# Shaping an antibody interface against a halobacterial HTH protein

The target is an HTH iclR-type domain-containing protein from Halobacteria, and the binder is an antibody Fv.

Target sequence: MTRSATTTPDVSLPTDLDSARAKLVFLYLAAADGATADDLRDDLAVTKGTVLSITGTLRERGYLERRDGRYELA

Starting design: VH: QVQLVQSGAEMKKPGASVKVSCKASGYTFTFHYMHWVRQAPGQGLEWMGWINTKSGDTNYAQKFQDWVTMTRDTSINTAYMELRLRSDDTAVYYCARSSLYVKNSGLKDWGQGTLVTVSS VL: DIQMTQSPSFLSASVGDRVTITCRASQGISNYLAWYQQKPGKAPKLLIYAASRLKRGVPSRFGGSGSGTEFTLTISSLQPEDFATYYCQQDYNGIYTFGPGTKVEIK

Here is the predicted structure of the unmutated complex.
């Protein structure tokens, strides 16, 4: 059985995201409607330290919020 | 806990103006549009326009173009809608936010609504 | 301007029924379609965006489908708390247009 509907979000990247990994995290969160740190580590194949660094920067700039253990686009 | 808290109900006469406020909390105010949507008693939802809270740019529905002014104050995370009132403008006025970055994500969160009653 | 219609305008159904509401756009809007639930005296609540994506926290009995000009909202097993008016809304060109609404009454 095939689905009949297109579900692609229409995402515009902020212009101050210089790193490819920061852009990927942003796109991932938009597409998945949020994620845990474990989701990001596993699905993006990055270290825990890299997850903390990227999410920390994105939160500092106001692009992410954390709610109940999940990161969501602000 | 995203919250959009609107100013209280207003009673006005035709020809007066009303300015409704919408104070935002729990998210990054400047990363979202703020929309204003009204609903006359017993009627459906009517989109009035949006303001880009980062830039201040506005986009009004044609019906409201000469009657509404939308502004915001980023220092207090508050959006405003000012409308020059006619007798048929009695409605509940809602603010609602949408993402600047995920365009087809809808109106994610809504204020509680502000009843504006216009009587002669 | 893009006009939105909904059918039916009213429906009455029993708890447990499958309910389908249709929304039609006057021109193609891709997947730029959202569904809202509104209960009397309350602000609308987003259920579905991008035609078929369920907002977090919305019960899984709600589903959306369609693209282009014709879209459906389905409630797979109607619950007493689903008594409400349902609106579709397009945002294809930065202009937002709501459908006229569908009132769902529980028998």
């Amino acid at each position: 059985m095939t689905r009949s509907a297109t579900t692609t979000p229409d995402v515009s990247l902020p212009t101050d995201l210089d790193s490819a990994r920061a852009k990927l995290v942003f796109l991932y969160l938009a597409a998945a409607d949020g994620a845990t740190a474990d989701d990001l580590r596993d699905d993006l194949a990055v270290t825990k330290g890299t997850v903390l660094s990227i999410t920390g920067t994105l939160r500092e700039r106001g692009y992410l919020e954390r709610r109940d253990g999940r990161y969501e686009l602000a | 806990q995203v919250q959009l808290v609107q100013s209280g109900a207003e009673m006005k006469k035709p020809g007066a103006s009303v300015k409704v406020s919408c104070k935002a909390s729990g998210y990054t105010f400047t990363f979202h549009y703020m929309h204003w949507v009204r609903q006359a008693p017993g009627q459906g939802l009517e989109w009035m326009g949006w303001i880009n809270t980062k830039s201040g740019d506005t986009n009004y529905a044609q019906k409201f173009q000469d009657w509404v002014t939308m502004t915001r104050d980023t220092s207090i995370n508050t959006a405003y809608m000012e409308l020059r009132l006619r007798s048929d403008d009695t409605a509940v006025y809602y603010c609602a936010r949408s993402s600047l970055y995920v365009k087809n994500s809808g109106l994610k969160d809504w204020g509680q609504g502000t009843l504006v009653t216009v009587s002669s | 301007d893009i006009q939105m219609t909904q059918s039916p305008s009213f429906l009455s159904a029993s708890v447990g029924d499958r309910v389908t509401i249709t929304c039609r756009a006057s021109q193609g809007i891709s997947n730029y379609l959202a569904w809202y639930q509104q209960k009397p005296g309350k602000a609308p609540k987003l259920l579905i965006y991008a035609a078929s994506r369920l907002k977090r926290g919305v019960p899984s009995r709600f589903g959306g489908s369609g693209s282009g000009t014709e879209f459906t909202l389905t409630i797979s097993s109607l619950q007493p708390e689903d008594f409400a008016t349902y609106y579709c809304q397009q945002d294809y060109n930065g202009i937002y247009t709501f459908g006229p609404g569908t009132k769902v009454e529980i028998k």

The site includes an N-terminal loop (Ala5 to Pro14), helix and loop residues around Ala30 and Tyr63, and a stretch ending at Ala74. Antibody residues are numbered sequentially along each chain. All structures and outcomes here are computed rather than measured, and real binding may differ. Each variant is built on and compared with the best design so far, called the reference.

## The heavy-chain loops and CDR-L2

Heavy-chain Y101R replaces a tyrosine whose contacts are unknown, since the starting design has no reliable pose. In this binder, the substitution is predicted to reduce binding. The variant also lacks a settled pose, so contacts offer no explanation.

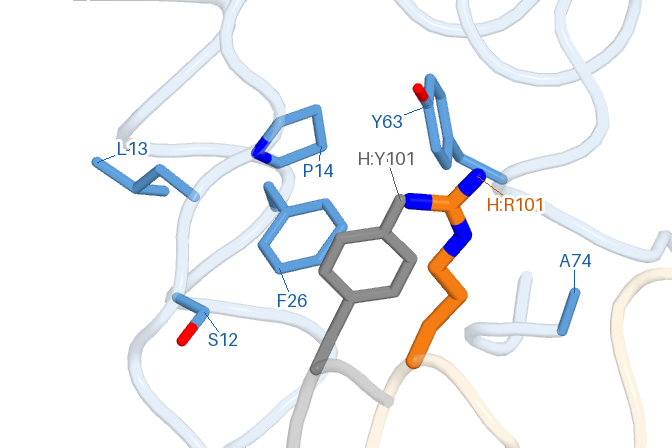
Heavy-chain Y101R near target Pro14, Phe26 and Tyr63, with the old side chain gray, the new one orange and target residues blue. In every panel, a dashed line is a polar contact in that particular model; the discussion ignores those that don't recur across predictions.

Heavy-chain F31Y+N104Y replaces two more residues without known partners. Its predicted effect on binding, judged against the reference, is a reduction. The pose remains unresolved.

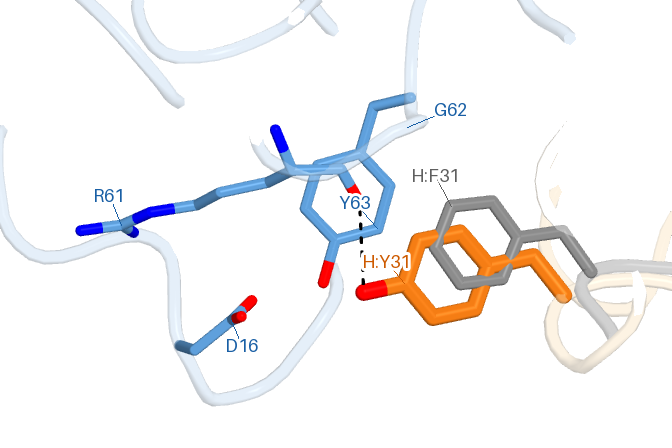
Heavy-chain F31Y near target Arg61, Gly62 and Tyr63.

Heavy-chain F31N + light-chain S52D modifies the same unplaced binder, and its predicted affinity rises. A pose emerges: heavy-chain Asn31 hydrogen-bonds to the backbone of target Arg61 and Gly62 and rests against Tyr63, while light-chain Asp52 hydrogen-bonds to target Thr7. Either polar side chain may help anchor the binder, and both enter the reference.

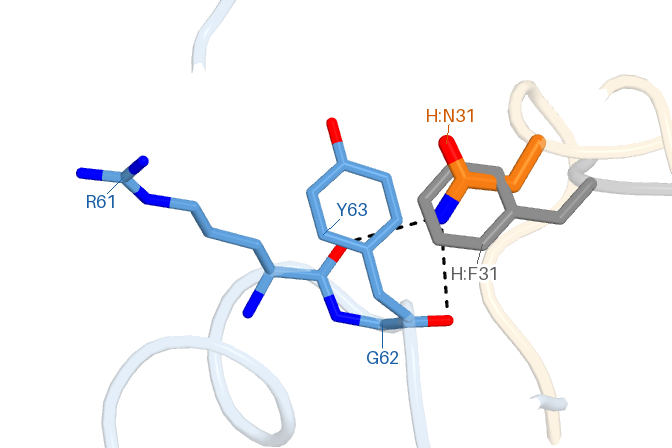
Heavy-chain F31N beside target Arg61, Gly62 and Tyr63.

Heavy-chain V102N + light-chain R53Y replaces a valine that grazes target residues including Pro9 and Leu73, and an arginine that hydrogen-bonds to the target backbone at Thr7, Ala30 and Ala31. In the model, the pair seems to hurt binding greatly. The pose becomes unreliable, perhaps partly because the arginine no longer ties two target segments together.

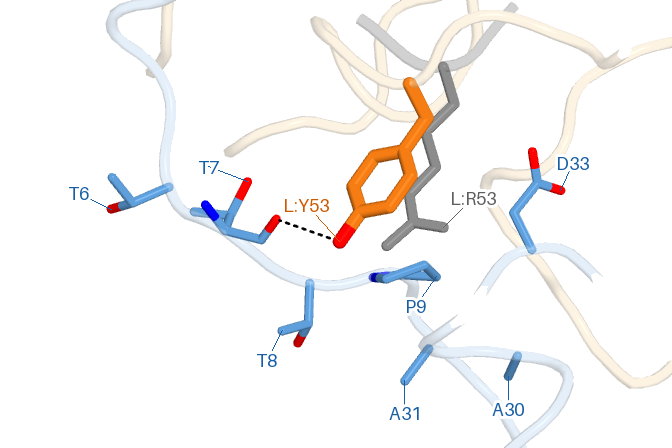
Light-chain R53Y near target Thr7, Ala30 and Ala31.

Heavy-chain H32F replaces a histidine in marginal contact with target Ala74. After this substitution, the binder is predicted to bind more tightly. Phenylalanine packs against Ala74, and light-chain Asp52 gains a hydrogen bond to the backbone of target Thr6. A nonpolar ring probably suits the alanine better, and H32F is carried forward.

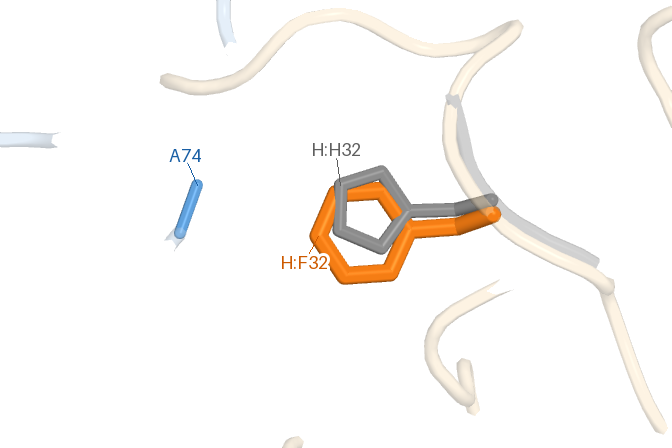
Heavy-chain H32F beside target Ala74.

## Along the target's N-terminal loop

Heavy-chain N104Y + light-chain R53G replaces two residues that touch target Pro9 and hydrogen-bond to the target backbone, the asparagine at Thr8 and Asp10 and the arginine at Thr7 and Ala31. This form is predicted to perform far worse than the reference. Tyrosine only packs against Asp10, and glycine makes no stable contact. Lost backbone bonds at either position could be responsible.

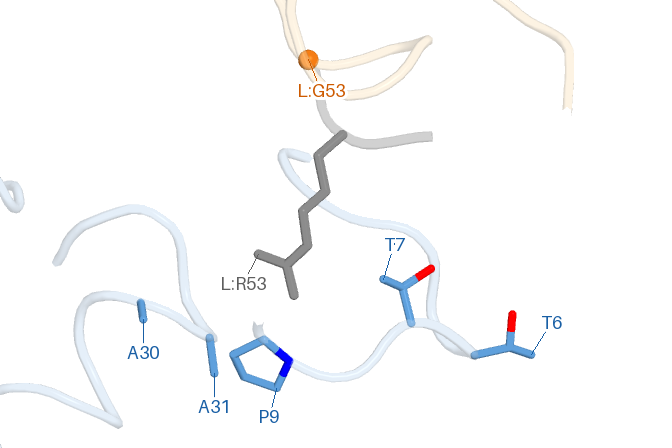
Light-chain R53G near target Thr7, Pro9 and Ala31.

In heavy-chain Y101R+K108N, the outgoing tyrosine lies against target Pro14, Phe26 and Tyr63 and pairs backbone to backbone with Ser12. The lysine hydrogen-bonds to the backbone of target Ala74. Together the substitutions sharply reduce predicted binding. No dependable pose remains, plausibly because arginine fits the largely nonpolar patch poorly, although losing the lysine may contribute.

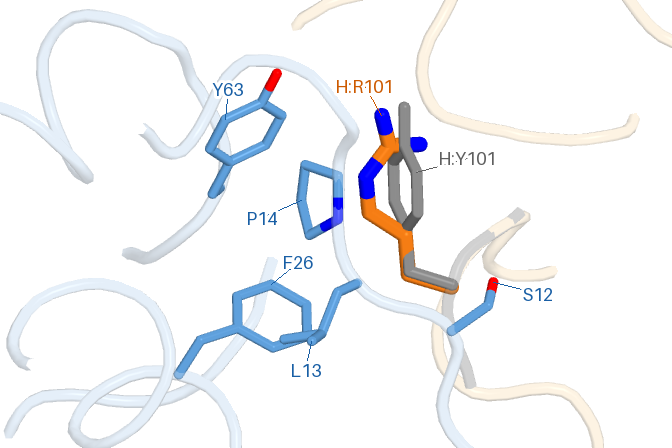
Heavy-chain Y101R near target Ser12, Pro14, Phe26 and Tyr63.

Light-chain A50T+D91N replaces an alanine whose backbone hydrogen-bonds to target Thr7 and an aspartate without a steady target partner. The computed effect on binding is an improvement. Light-chain Thr50 and Arg53 now pack against Thr7, while light-chain Asn31 and Asp52 give up contacts and Asn91 gains none. Threonine's added bulk may help, but its share is not isolated. Both substitutions join the reference.

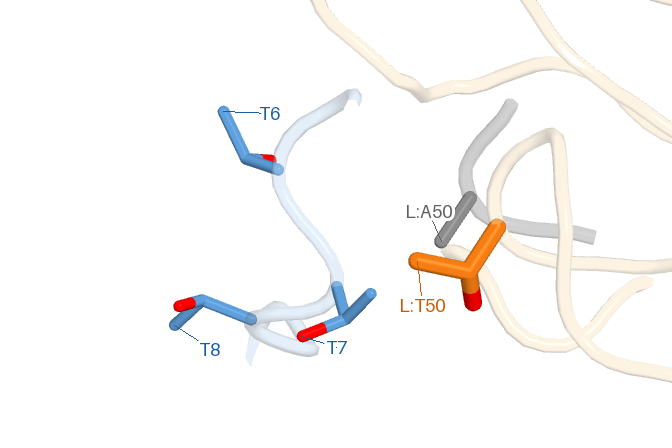
Light-chain A50T beside target Thr6, Thr7 and Thr8.

Heavy-chain L107I modifies the binder at a residue with no lasting target contact, and predicted affinity holds about steady. Isoleucine does not engage the target either, which probably explains the tolerance. The reference keeps leucine.

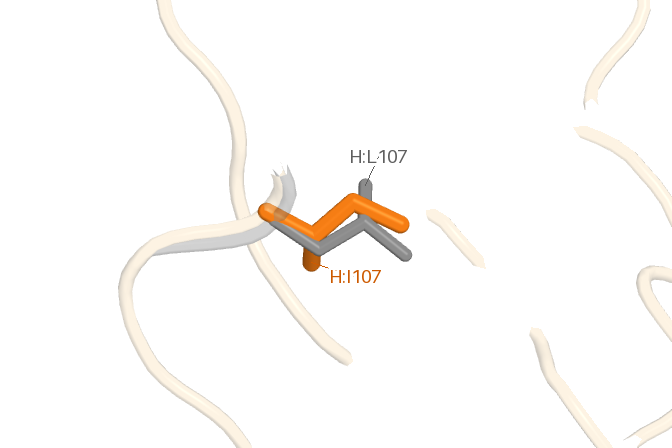
Heavy-chain L107I, with no target residue close enough to be drawn.

Heavy-chain V102I + light-chain R53S changes the valine that brushes target Pro9, Asp10 and Leu73 and the arginine that bridges Thr7, Ala30 and Ala31. The pair seems to hurt modelled binding. Isoleucine packs against target Val11 and Leu73, but serine scarcely reaches Thr7. The lost bridge may outweigh the added packing.

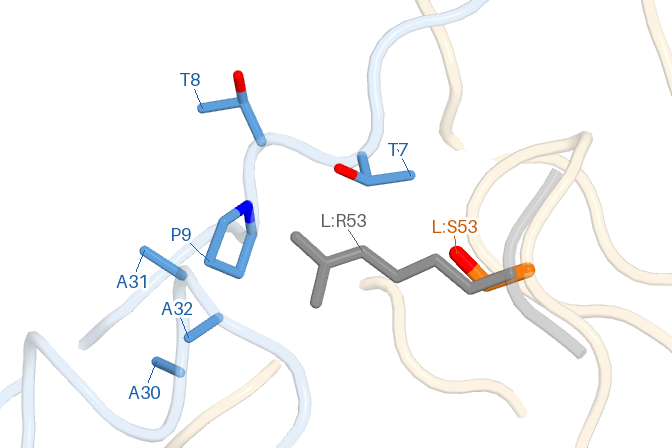
Light-chain R53S near target Thr7, Ala30 and Ala31.

## CDR-H1, CDR-H3 and the adjoining light-chain surface

Heavy-chain N31I replaces the asparagine that touches target Tyr63 and hydrogen-bonds to the backbone of Arg61 and Gly62. In this binder, it reduces predicted binding. Isoleucine keeps the Tyr63 contact, but its side chain cannot form hydrogen bonds. This suggests a preference for a small polar residue, consistent with the earlier phenylalanine and tyrosine designs.

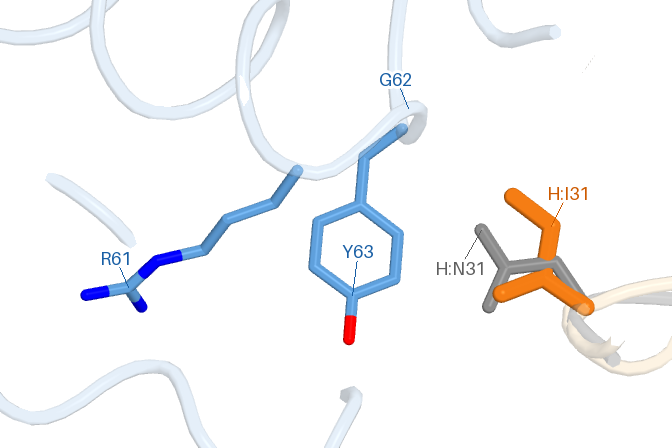
Heavy-chain N31I beside target Arg61, Gly62 and Tyr63.

Heavy-chain V102H + light-chain T50Q enlarges the valine near target Pro9, Asp10 and Leu73 and the threonine lying against Thr7. The predicted effect is a large reduction in binding. Histidine packs against Leu73, glutamine leaves Thr7, and the pose shifts. Heavy-chain Lys103 and Asn104 lose contacts with the N-terminal loop, suggesting that one or both replacements are too bulky.

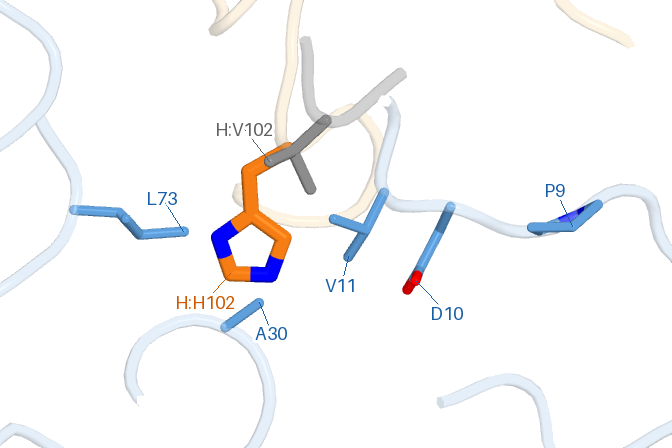
Heavy-chain V102H near target Pro9, Val11 and Leu73.

Heavy-chain N104D alters a residue that rests on target Pro9 and Asp10 and hydrogen-bonds to the Asp10 backbone. Predicted affinity falls. Aspartate preserves these contacts, but light-chain contacts with target Thr7 and Thr8 are lost. A negative charge beside Asp10 is a likely cause, since the side chain's shape hardly changes.

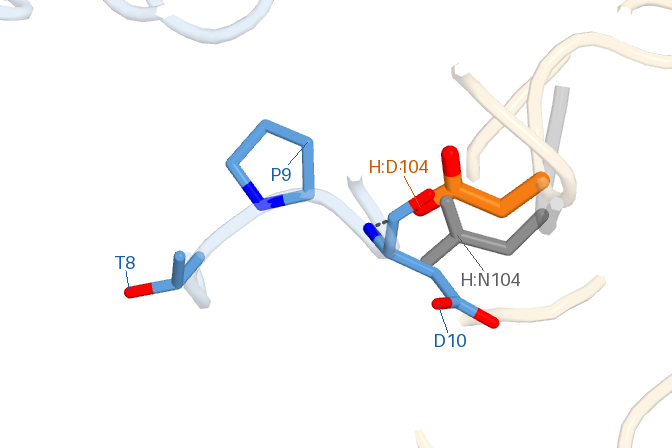
Heavy-chain N104D beside target Thr8, Pro9 and Asp10.

Heavy-chain F32Y+L100S changes the ring against target Ala74 and a leucine that only skims Ser12. This form is expected to perform far worse than the reference. Tyrosine keeps the packing and adds a hydrogen bond to the Ala74 backbone, while serine has no stable target contact. These contacts do not explain the loss, though the leucine may support the shape of CDR-H3.

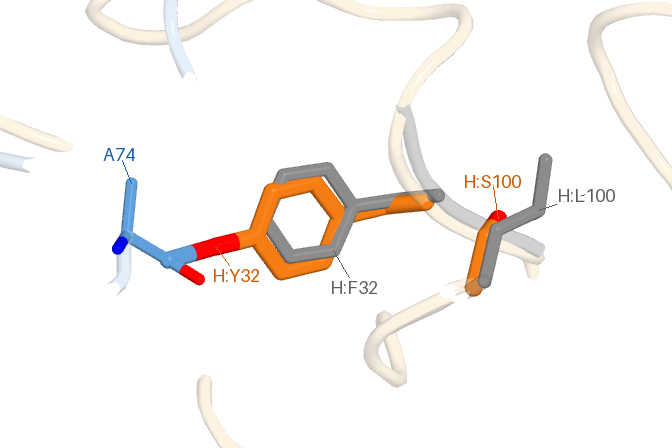
Heavy-chain F32Y+L100S with target Ala74.

Heavy-chain Y101D exchanges the ring lying on target Pro14, Phe26 and Tyr63 for a short acidic side chain. It seems to hurt predicted binding severely. The binder can no longer be placed reliably. Together with the arginine variants, this suggests that the patch favors an aromatic ring over a charge of either sign.

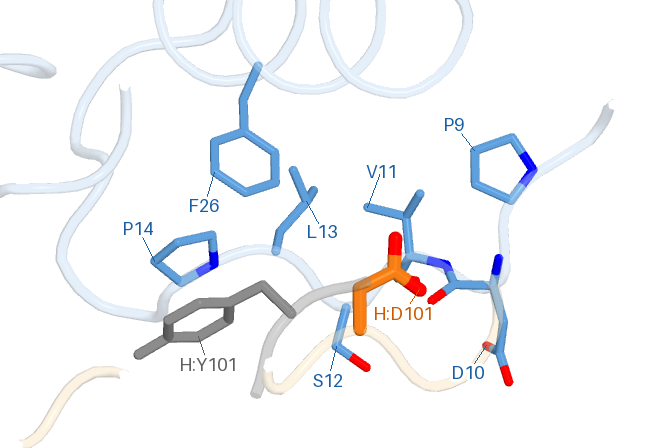
Heavy-chain Y101D, laid onto the reference pose, near target Ser12, Pro14 and Phe26.

Heavy-chain F32A trims the side chain contacting target Ala74 to a methyl group. Afterward, the binder is predicted to bind much more loosely. Alanine loses the contact, and heavy-chain Asn31 and light-chain Arg53 each lose part of their hold. New contacts, including a salt bridge from heavy-chain Arg97 to target Glu65, do not compensate. The ring probably helps seat the wider interface.

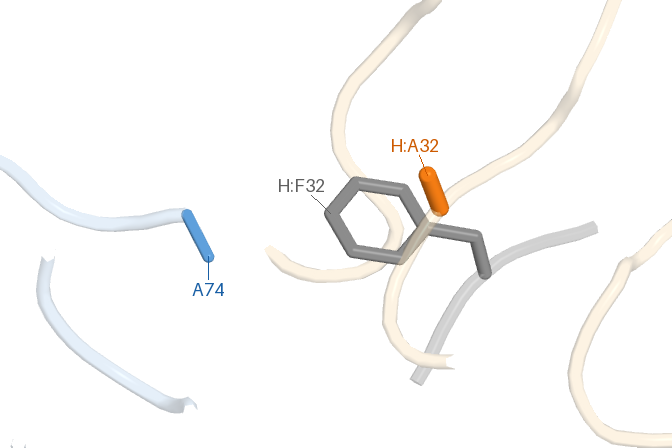
Heavy-chain F32A near target Ala74.

Heavy-chain V102N, now alone, replaces the valine that grazes target Pro9, Asp10 and Leu73. In the prediction, this form performs far worse than the reference. Asparagine packs against Leu73, and light-chain Arg53 stops packing against target Thr7. Such small changes explain little, but a polar amide may be costly in these partly nonpolar surroundings.

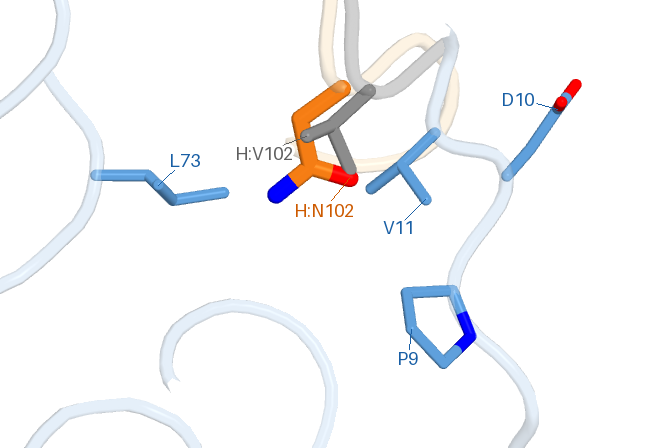
Heavy-chain V102N near target Pro9, Asp10, Val11 and Leu73.

Light-chain Y32E+T50R replaces a tyrosine that packs against and hydrogen-bonds to target Asp10, and the threonine on Thr7. The pair reduces predicted binding. Arginine forms a salt bridge with target Asp33, but glutamate puts a like charge near Asp10, and light-chain Asn31 and Arg53 lose bonds to the target backbone. Repulsion and lost bonds probably outweigh the salt bridge.

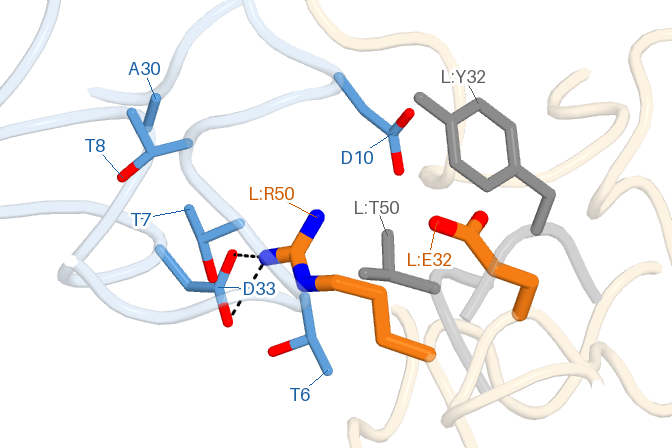
Light-chain Y32E+T50R near target Thr7, Asp10 and Asp33.

## The interface as a whole

The best design carries heavy-chain F31N+H32F and light-chain A50T+S52D+D91N. It is predicted to bind far better than the starting design, with moderate confidence in the modelled interface.

Final design: VH: QVQLVQSGAEMKKPGASVKVSCKASGYTFTNFYMHWVRQAPGQGLEWMGWINTKSGDTNYAQKFQDWVTMTRDTSINTAYMELRLRSDDTAVYYCARSSLYVKNSGLKDWGQGTLVTVSS VL: DIQMTQSPSFLSASVGDRVTITCRASQGISNYLAWYQQKPGKAPKLLIYTADRLKRGVPSRFGGSGSGTEFTLTISSLQPEDFATYYCQQNYNGIYTFGPGTKVEIK

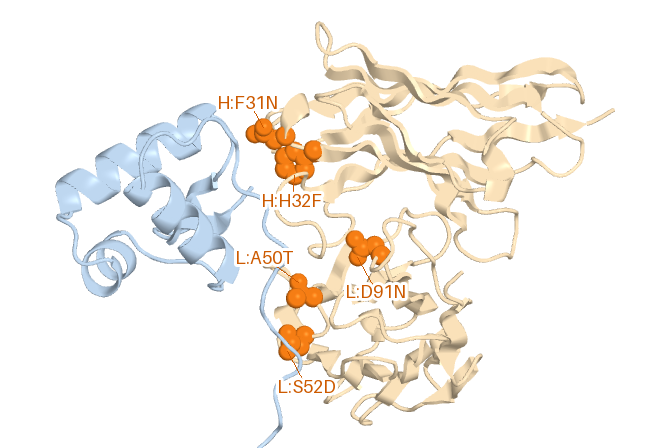
The final complex, with the target pale blue, the binder pale orange and side chains that differ from the start as orange spheres.

On the heavy chain, the predictions favor aromatic rings at two positions: Tyr101 against target Pro14, Phe26 and Tyr63, and Phe32 against target Ala74. They favor neutral amides at heavy-chain positions 31 and 104, which hydrogen-bond to the target backbone, and retention of nonpolar Val102 despite its sparse contacts. Heavy-chain Lys103 and Lys108 add bonds to the target backbone at Asp10 and Ala74, respectively.

On the light chain, the favored design uses the long Arg53 side chain to bridge target Thr7, Ala30 and Ala31, compact Thr50 to meet target Thr7, and Tyr32 to engage target Asp10, although none is varied alone. Light-chain Asn31 bonds to the backbone of target Thr8, and light-chain Arg56 forms a salt bridge with target Glu72.

The predictions disfavor a charge at heavy-chain position 101, removal of the ring at heavy-chain position 32, acidic residues beside target Asp10, and new contacts gained at the expense of hydrogen bonds to the target backbone.